Substitutions in a minibinder against an F420H(2)-dependent quinone reductase

The target is an F420H(2)-dependent quinone reductase from Mycobacteriaceae: MSSAVVTPELLLVSTGAKTGRRRTTPLTYFTDGDRAVVVASNYGGSRHPAWYYNVLANPRVTISAGGYTGTFVGHEASGAERDRLWNLAKSFIPSYADYERLAGGRTIPVLTFTETD

The starting binder has 67 residues: MTEKEKEYKKLARNIVQSYFYQILKLIKAQARAAGIDPKDLTTEQHNEAEEVYINIIFKEIKKIREQ

This is the structural model for those sequences.
Amino acid sequence: MSSAVVTPELLLVSTGAKTGRRRTTPLTYFTDGDRAVVVASNYGGSRHPAWYYNVLANPRVTISAGGYTGTFVGHEASGAERDRLWNLAKSFIPSYADYERLAGGRTIPVLTFTETD
Amino acid sequence: MTEKEKEYKKLARNIVQSYFYQILKLIKAQARAAGIDPKDLTTEQHNEAEEVYINIIFKEIKKIREQ
């Protein structure tokens, strides 16, 4: 087994906020409690990524990861919880600190996804 | 912990987190077997349970790589 380490990736299927069409987006994630956590870094771009707006408009999404597919509800973390999860994200993926600087004053959103029954 | 062991631990964490839903189901089943309603698990308790799996995978990676 090589030293190359692949960060966890999920496939998010969201509903386009403007078009109503299905959008599939590969995203890096980590876990916290019973939730998948994704940051809306957009690689440091000055705008939030389209999937962020899609999830806010239609929080019920499909997520596939590790051979499992299920229905999840997305929620934007706020306040102290957002800050804790952001610091955790940076501890797992140090390049997120660079994206924070590149985002030009945009606060990078942190979203959690909890599976629905 | 050596630099190699840190790499093995990071790989183990990525493996466990890549199978998030399957691991979550196992954690919930273990709680039920212990008489604990999974809804009563805190974030810290979930993360501690996940770490048990991470450590198991870490030890197997180390065993394989360092015969």

The site includes target residues V6 to P8, the strand and loop stretch from Y29 to A36, the segment from A65 to Y68, and the rings of F72 and F92. The binder meets it with two helices, helix 1 running across the site and helix 2 lying beside target T31 to D34. All structures and binding outcomes here are computed, not measured. Each trial modifies the incumbent, the best design so far.

Trial 1. Problem: Binder Q17, on helix 1, rests against target P8, F30 and T31, with a hydrogen bond to T31 and a backbone hydrogen bond to Y29. What does Q17M do? Solution: The modelled interaction gets stronger, and Q17M joins the incumbent. Methionine gives up target T31, keeps P8, F30 and Y29, and reaches F92. A flexible, nonpolar chain probably suits this cluster of proline and aromatic rings better than an amide does.

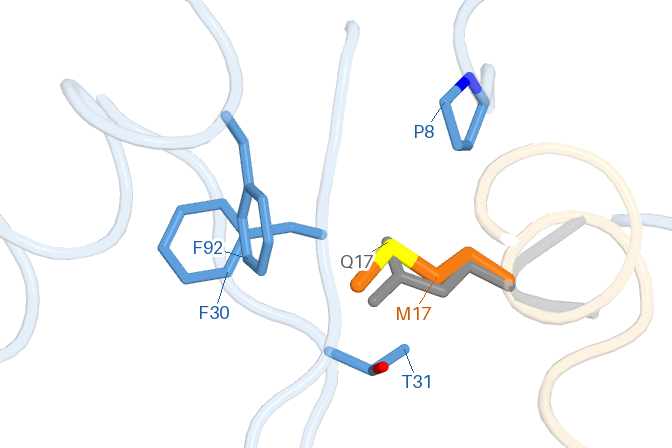
Q17M beside target P8, F30, T31 and F92, with the old side chain gray, the new one orange and target residues blue. Throughout, dashed lines are the polar contacts of just the one model drawn; the description keeps to bonds found in a majority of the models.

Trial 2. Problem: F20Y and E50W are made together. Binder F20, on helix 1, lies against target T31, D34 and R35, while E50, on helix 2, hydrogen-bonds to target T31. How does the pair fare? Solution: The predicted effect is strongly negative, and the incumbent stays. The binder cannot be placed reliably, so its new contacts are unknown. Two enlarged side chains may crowd target T31, but neither can be blamed alone.

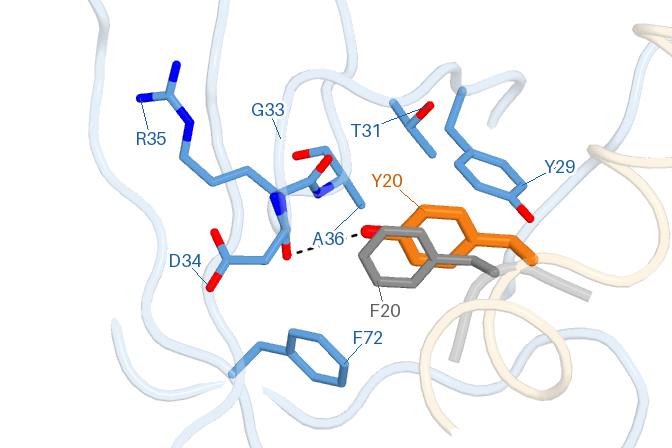
F20Y with target Y29, T31, D34, R35 and A36.

Trial 3. Problem: Binder N14, on helix 1, hydrogen-bonds to the backbone of target V6 and touches V6 and P8. What follows from N14T? Solution: The modelled interaction gets weaker, so asparagine remains. Threonine preserves the hydrogen bond but loses the packing, which suggests that its short, branched shape fits this surface less well.

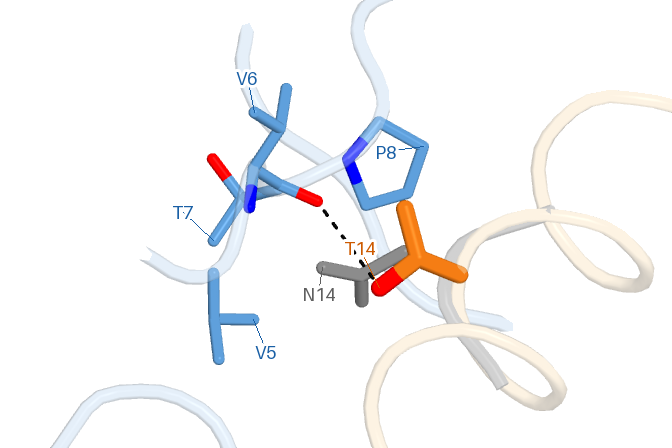
N14T next to target V5, V6, T7 and P8.

Trial 4. Problem: F20L replaces the binder ring that meets target T31, D34 and R35 with a smaller, aliphatic group. What is the effect? Solution: The modelled interaction becomes far weaker, and the substitution is discarded. No dependable bound arrangement emerges. One inference is that hydrophobicity alone is insufficient here, and that the broad, flat ring matters.

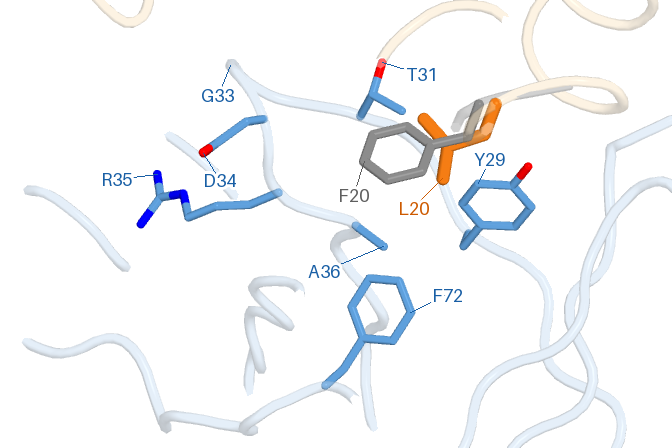
F20L with target Y29, T31, D34, R35 and A36.

Trial 5. Problem: Binder L24, on helix 1, leans on target D34. Does L24I make a difference? Solution: The predicted effect is neutral, and the incumbent keeps leucine. Isoleucine still touches target D34. Binder F20 shifts from target D34 to Y29, A36 and F72, and binder E50 loses its hydrogen bond to target T31. These gains and losses may offset each other.

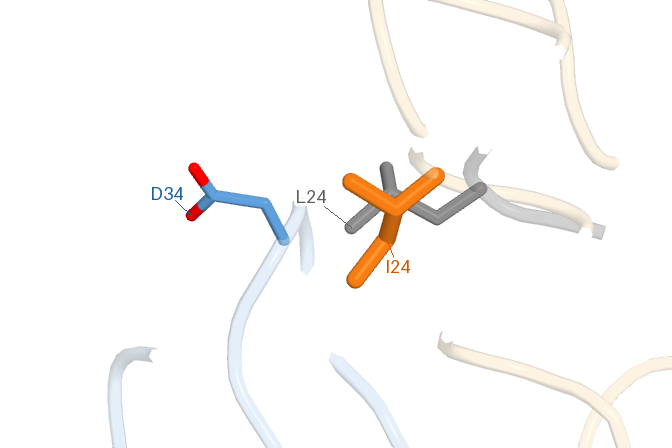
L24I beside target D34.

Trial 6. Problem: On helix 1, binder E7 only grazes target V5, while binder R13 lies against target F92. What happens with E7K and R13Q together? Solution: The predicted effect is negative, and neither is kept. Lysine just brushes target S3, and glutamine has no lasting partner. Arginine can stack on aromatic rings, so losing F92 is a plausible cause, although the paired trial cannot establish that.

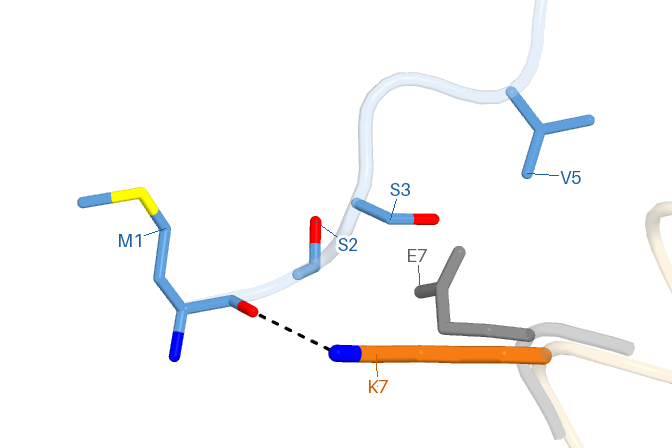
E7K near target M1, S2, S3 and V5.

Trial 7. Problem: Binder Y21, on helix 1, touches target Y68 and E115 and hydrogen-bonds to the latter. Binder H46, on helix 2, touches target G33. What do Y21F and H46I do together? Solution: They strengthen the modelled interaction and both enter the incumbent. Phenylalanine leaves target E115 and sits among A36, Y68 and F72, while isoleucine covers target G33 and D34. Binder Q22 also gains contact with target Y68. Better nonpolar packing is a likely reason, but this trial does not separate the substitutions.

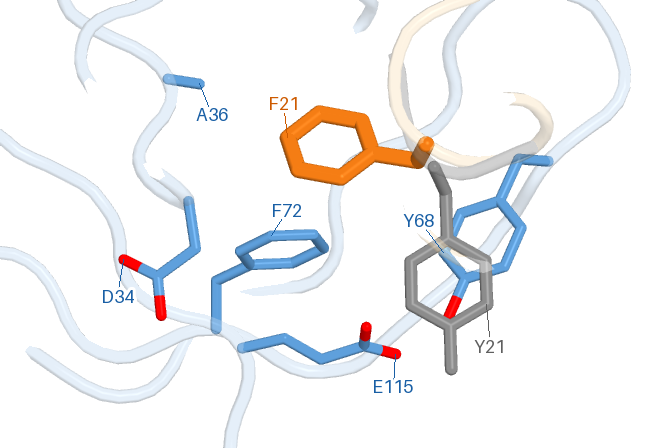
Y21F among target D34, A36, Y68, F72 and E115.

Trial 8. Problem: Binder K6, early in helix 1, has no persistent contact with the target. What comes of K6I? Solution: The modelled interaction is essentially unchanged, and lysine stays. Isoleucine finds no partner either, presumably because the position is too far from the target.

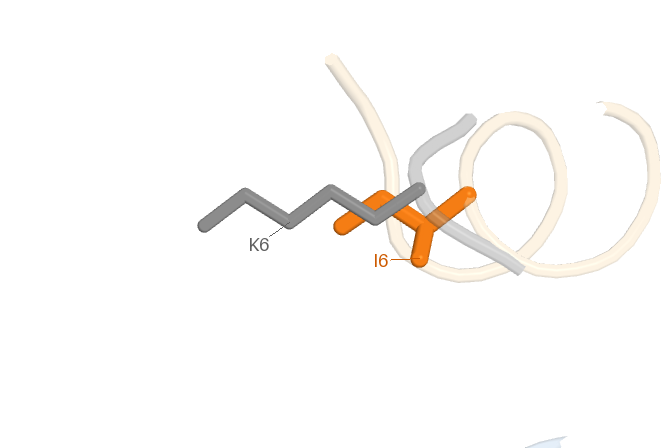
K6I, with no target residue close enough to draw.

Trial 9. Problem: A29R, on helix 1, and D40K, in the connecting loop, make the binder more positively charged. Neither original residue steadily touches the target. How does the design respond? Solution: The predicted effect is neutral, leaving the incumbent in place. Neither new side chain engages the target, so the charge probably sits too far away to matter.

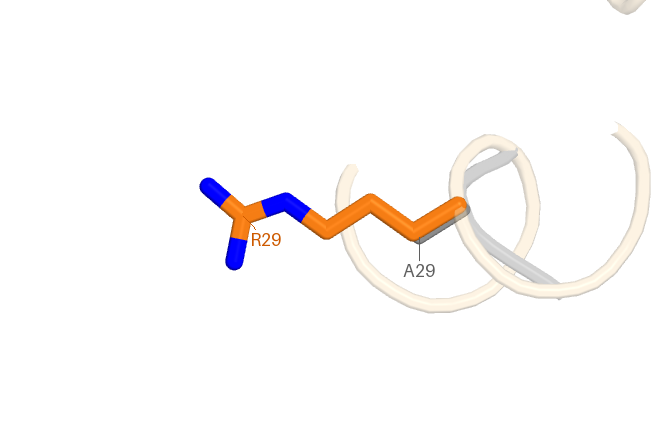
A29R, with no target residue within drawing range.

Trial 10. Problem: Binder S18, within helix 1, forms backbone hydrogen bonds with target Y29 and G66. What does S18P do? Solution: The modelled interaction gets much weaker, and serine is retained. Proline keeps the G66 bond and touches target P8, but the Y29 bond disappears. Binder M17 trades target F92 for T31, and binder I46 loses target D34. New contacts from binder F20 to target R35 and binder K25 to target Y68 do not compensate. Proline lacks a backbone NH and tends to bend helices, so it probably disturbs this whole face.

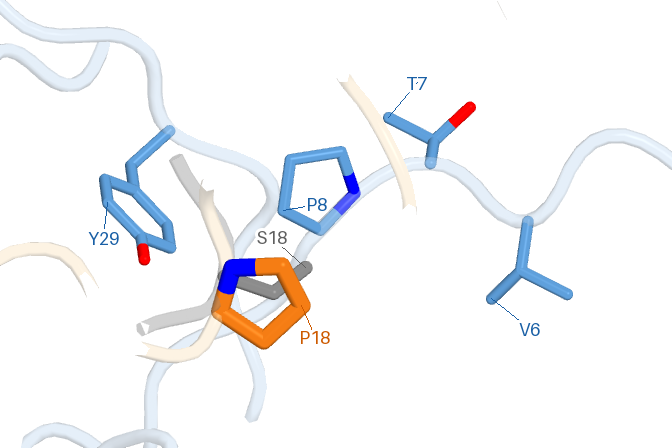
S18P near target V6, T7, P8 and Y29.

Trial 11. Problem: Binder R65, near the end of helix 2, hydrogen-bonds to the backbone of target M1 in the starting design but has no stable contact in the incumbent. What is expected from R65F? Solution: The modelled interaction stays about the same, and the substitution is not adopted. The ring makes no steady contact, suggesting that this end of the binder contributes little.

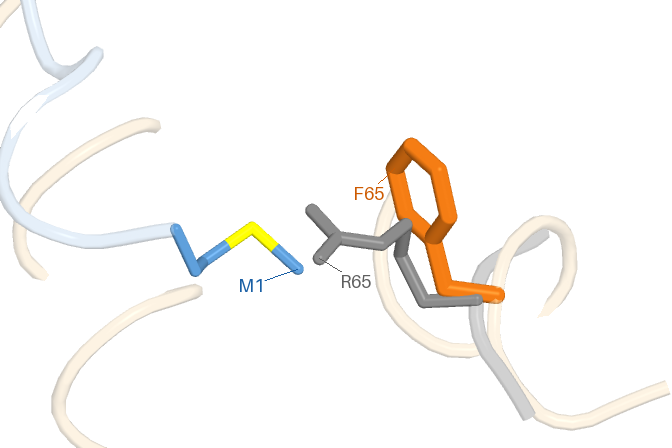
R65F near target M1.

Trial 12. Problem: Binder M17 nestles against target P8, F30 and F92 and has a backbone hydrogen bond to Y29. How does M17N compare? Solution: Its predicted effect is negative, so methionine stays. Asparagine retains target P8 and the Y29 bond but loses both phenylalanines, and binder S18 loses its own bond to Y29. Together with trial 1, this suggests that the position benefits from both length and nonpolar character.

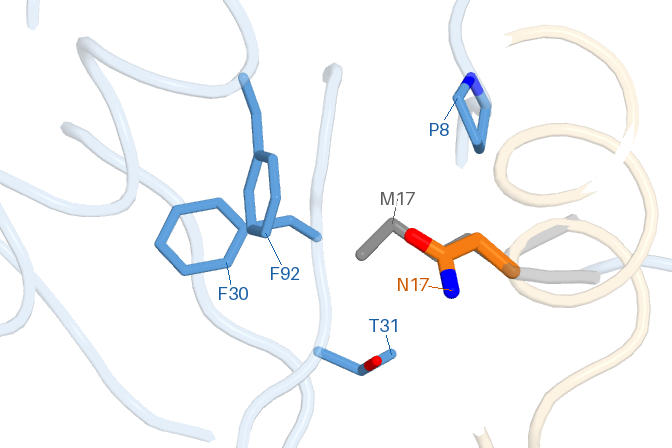
M17N beside target P8, F30, T31 and F92.

Trial 13. Problem: Binder T43, on helix 2, sits against target D32 and G33. What happens when T43S removes its methyl group? Solution: There is no appreciable change in the modelled interaction, and threonine remains. Serine only skims target G33, so the lost packing appears to be worth little.

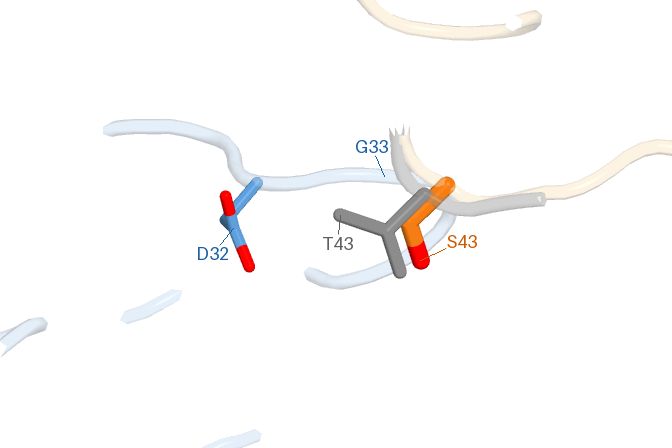
T43S next to target D32 and G33.

Trial 14. Problem: L24Y puts an aromatic side chain where the binder's leucine meets target D34. What results? Solution: The predicted effect is positive, and L24Y is carried forward. Tyrosine also rests on D34, and binder Q22 gains a hydrogen bond to the backbone of target G67. Since leucine and isoleucine touch D34 too, that contact alone does not explain the gain. The broader ring may seat helix 1 more favorably.

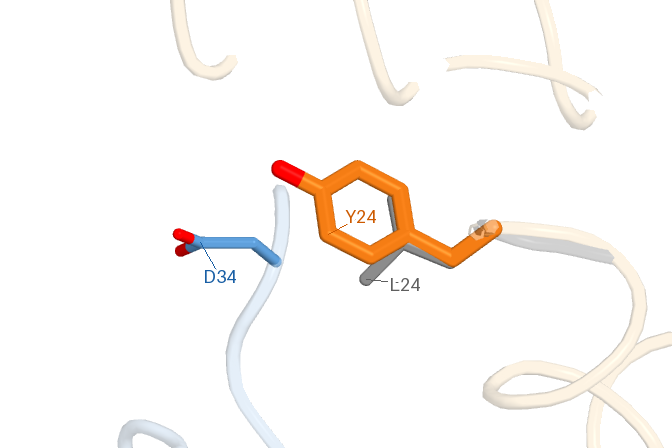
L24Y beside target D34.

Trial 15. Problem: Binder F21 lies among target A36, Y68 and F72. What does restoring the hydroxyl with F21Y do? Solution: The predicted effect is neutral, and the incumbent keeps phenylalanine. Tyrosine holds the same packing and adds hydrogen bonds to the backbone of target D34 and A36, which may only repay the cost of removing water from the hydroxyl. This hints that H46I matters in trial 7, although the binder now also carries Y24.

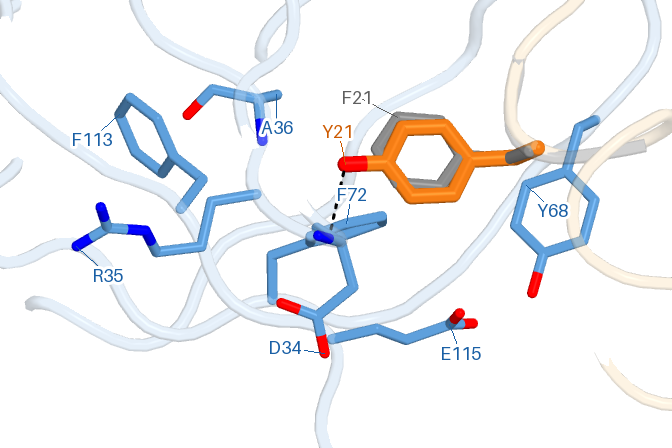
F21Y among target D34, A36, Y68 and F72.

Trial 16. Problem: Binder Q22, on helix 1, hydrogen-bonds to the backbone of target G67 and touches Y68, while binder I46 covers target G33 and D34. What do Q22A and I46T do together? Solution: The modelled interaction weakens, and both are dropped. Alanine loses the hydrogen bond and scarcely reaches Y68, and threonine holds only G33. Either shortened side chain, or both, could account for the loss.

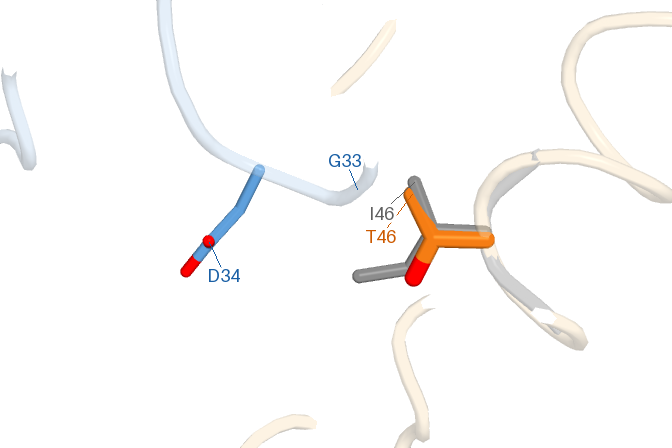
I46T next to target G33 and D34.

The best design overall carries Q17M, Y21F, L24Y and H46I. Its interface is predicted with confidence, and its modelled interaction is far stronger than that of the starting binder.

Its sequence is: MTEKEKEYKKLARNIVMSYFFQIYKLIKAQARAAGIDPKDLTTEQINEAEEVYINIIFKEIKKIREQ

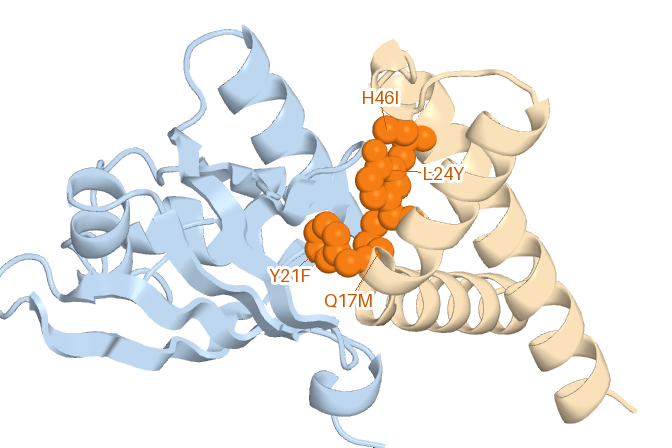
The final complex, with the target pale blue, the binder pale orange and the side chains that differ from the start as orange spheres.

Against this target, the predictions favor an interface centered on the middle of binder helix 1. Position 17 does best with a long, nonpolar methionine reaching target P8, F30 and F92. Position 20 favors phenylalanine against target T31 and D34, position 21 accepts phenylalanine or tyrosine among target A36, Y68 and F72, and position 24 prefers tyrosine to leucine or isoleucine. Around these, binder N14 and S18 supply hydrogen bonds to target V6, Y29 and G66.

On the less certain evidence of paired substitutions, the predictions also favor binder R13 against target F92, binder Q22 beside target G67 and Y68, and binder I46 over target G33 and D34. Binder N47 and E50 add hydrogen bonds along target T31 to G33, though neither is tested alone. The substitutions tried at binder positions 6, 29, 40, 43 and 65 offer no predicted gain. The changes to avoid, as modelled, are proline at 18, leucine at 20, the F20Y and E50W pair, and shorter side chains that give up packing at 14 or 17.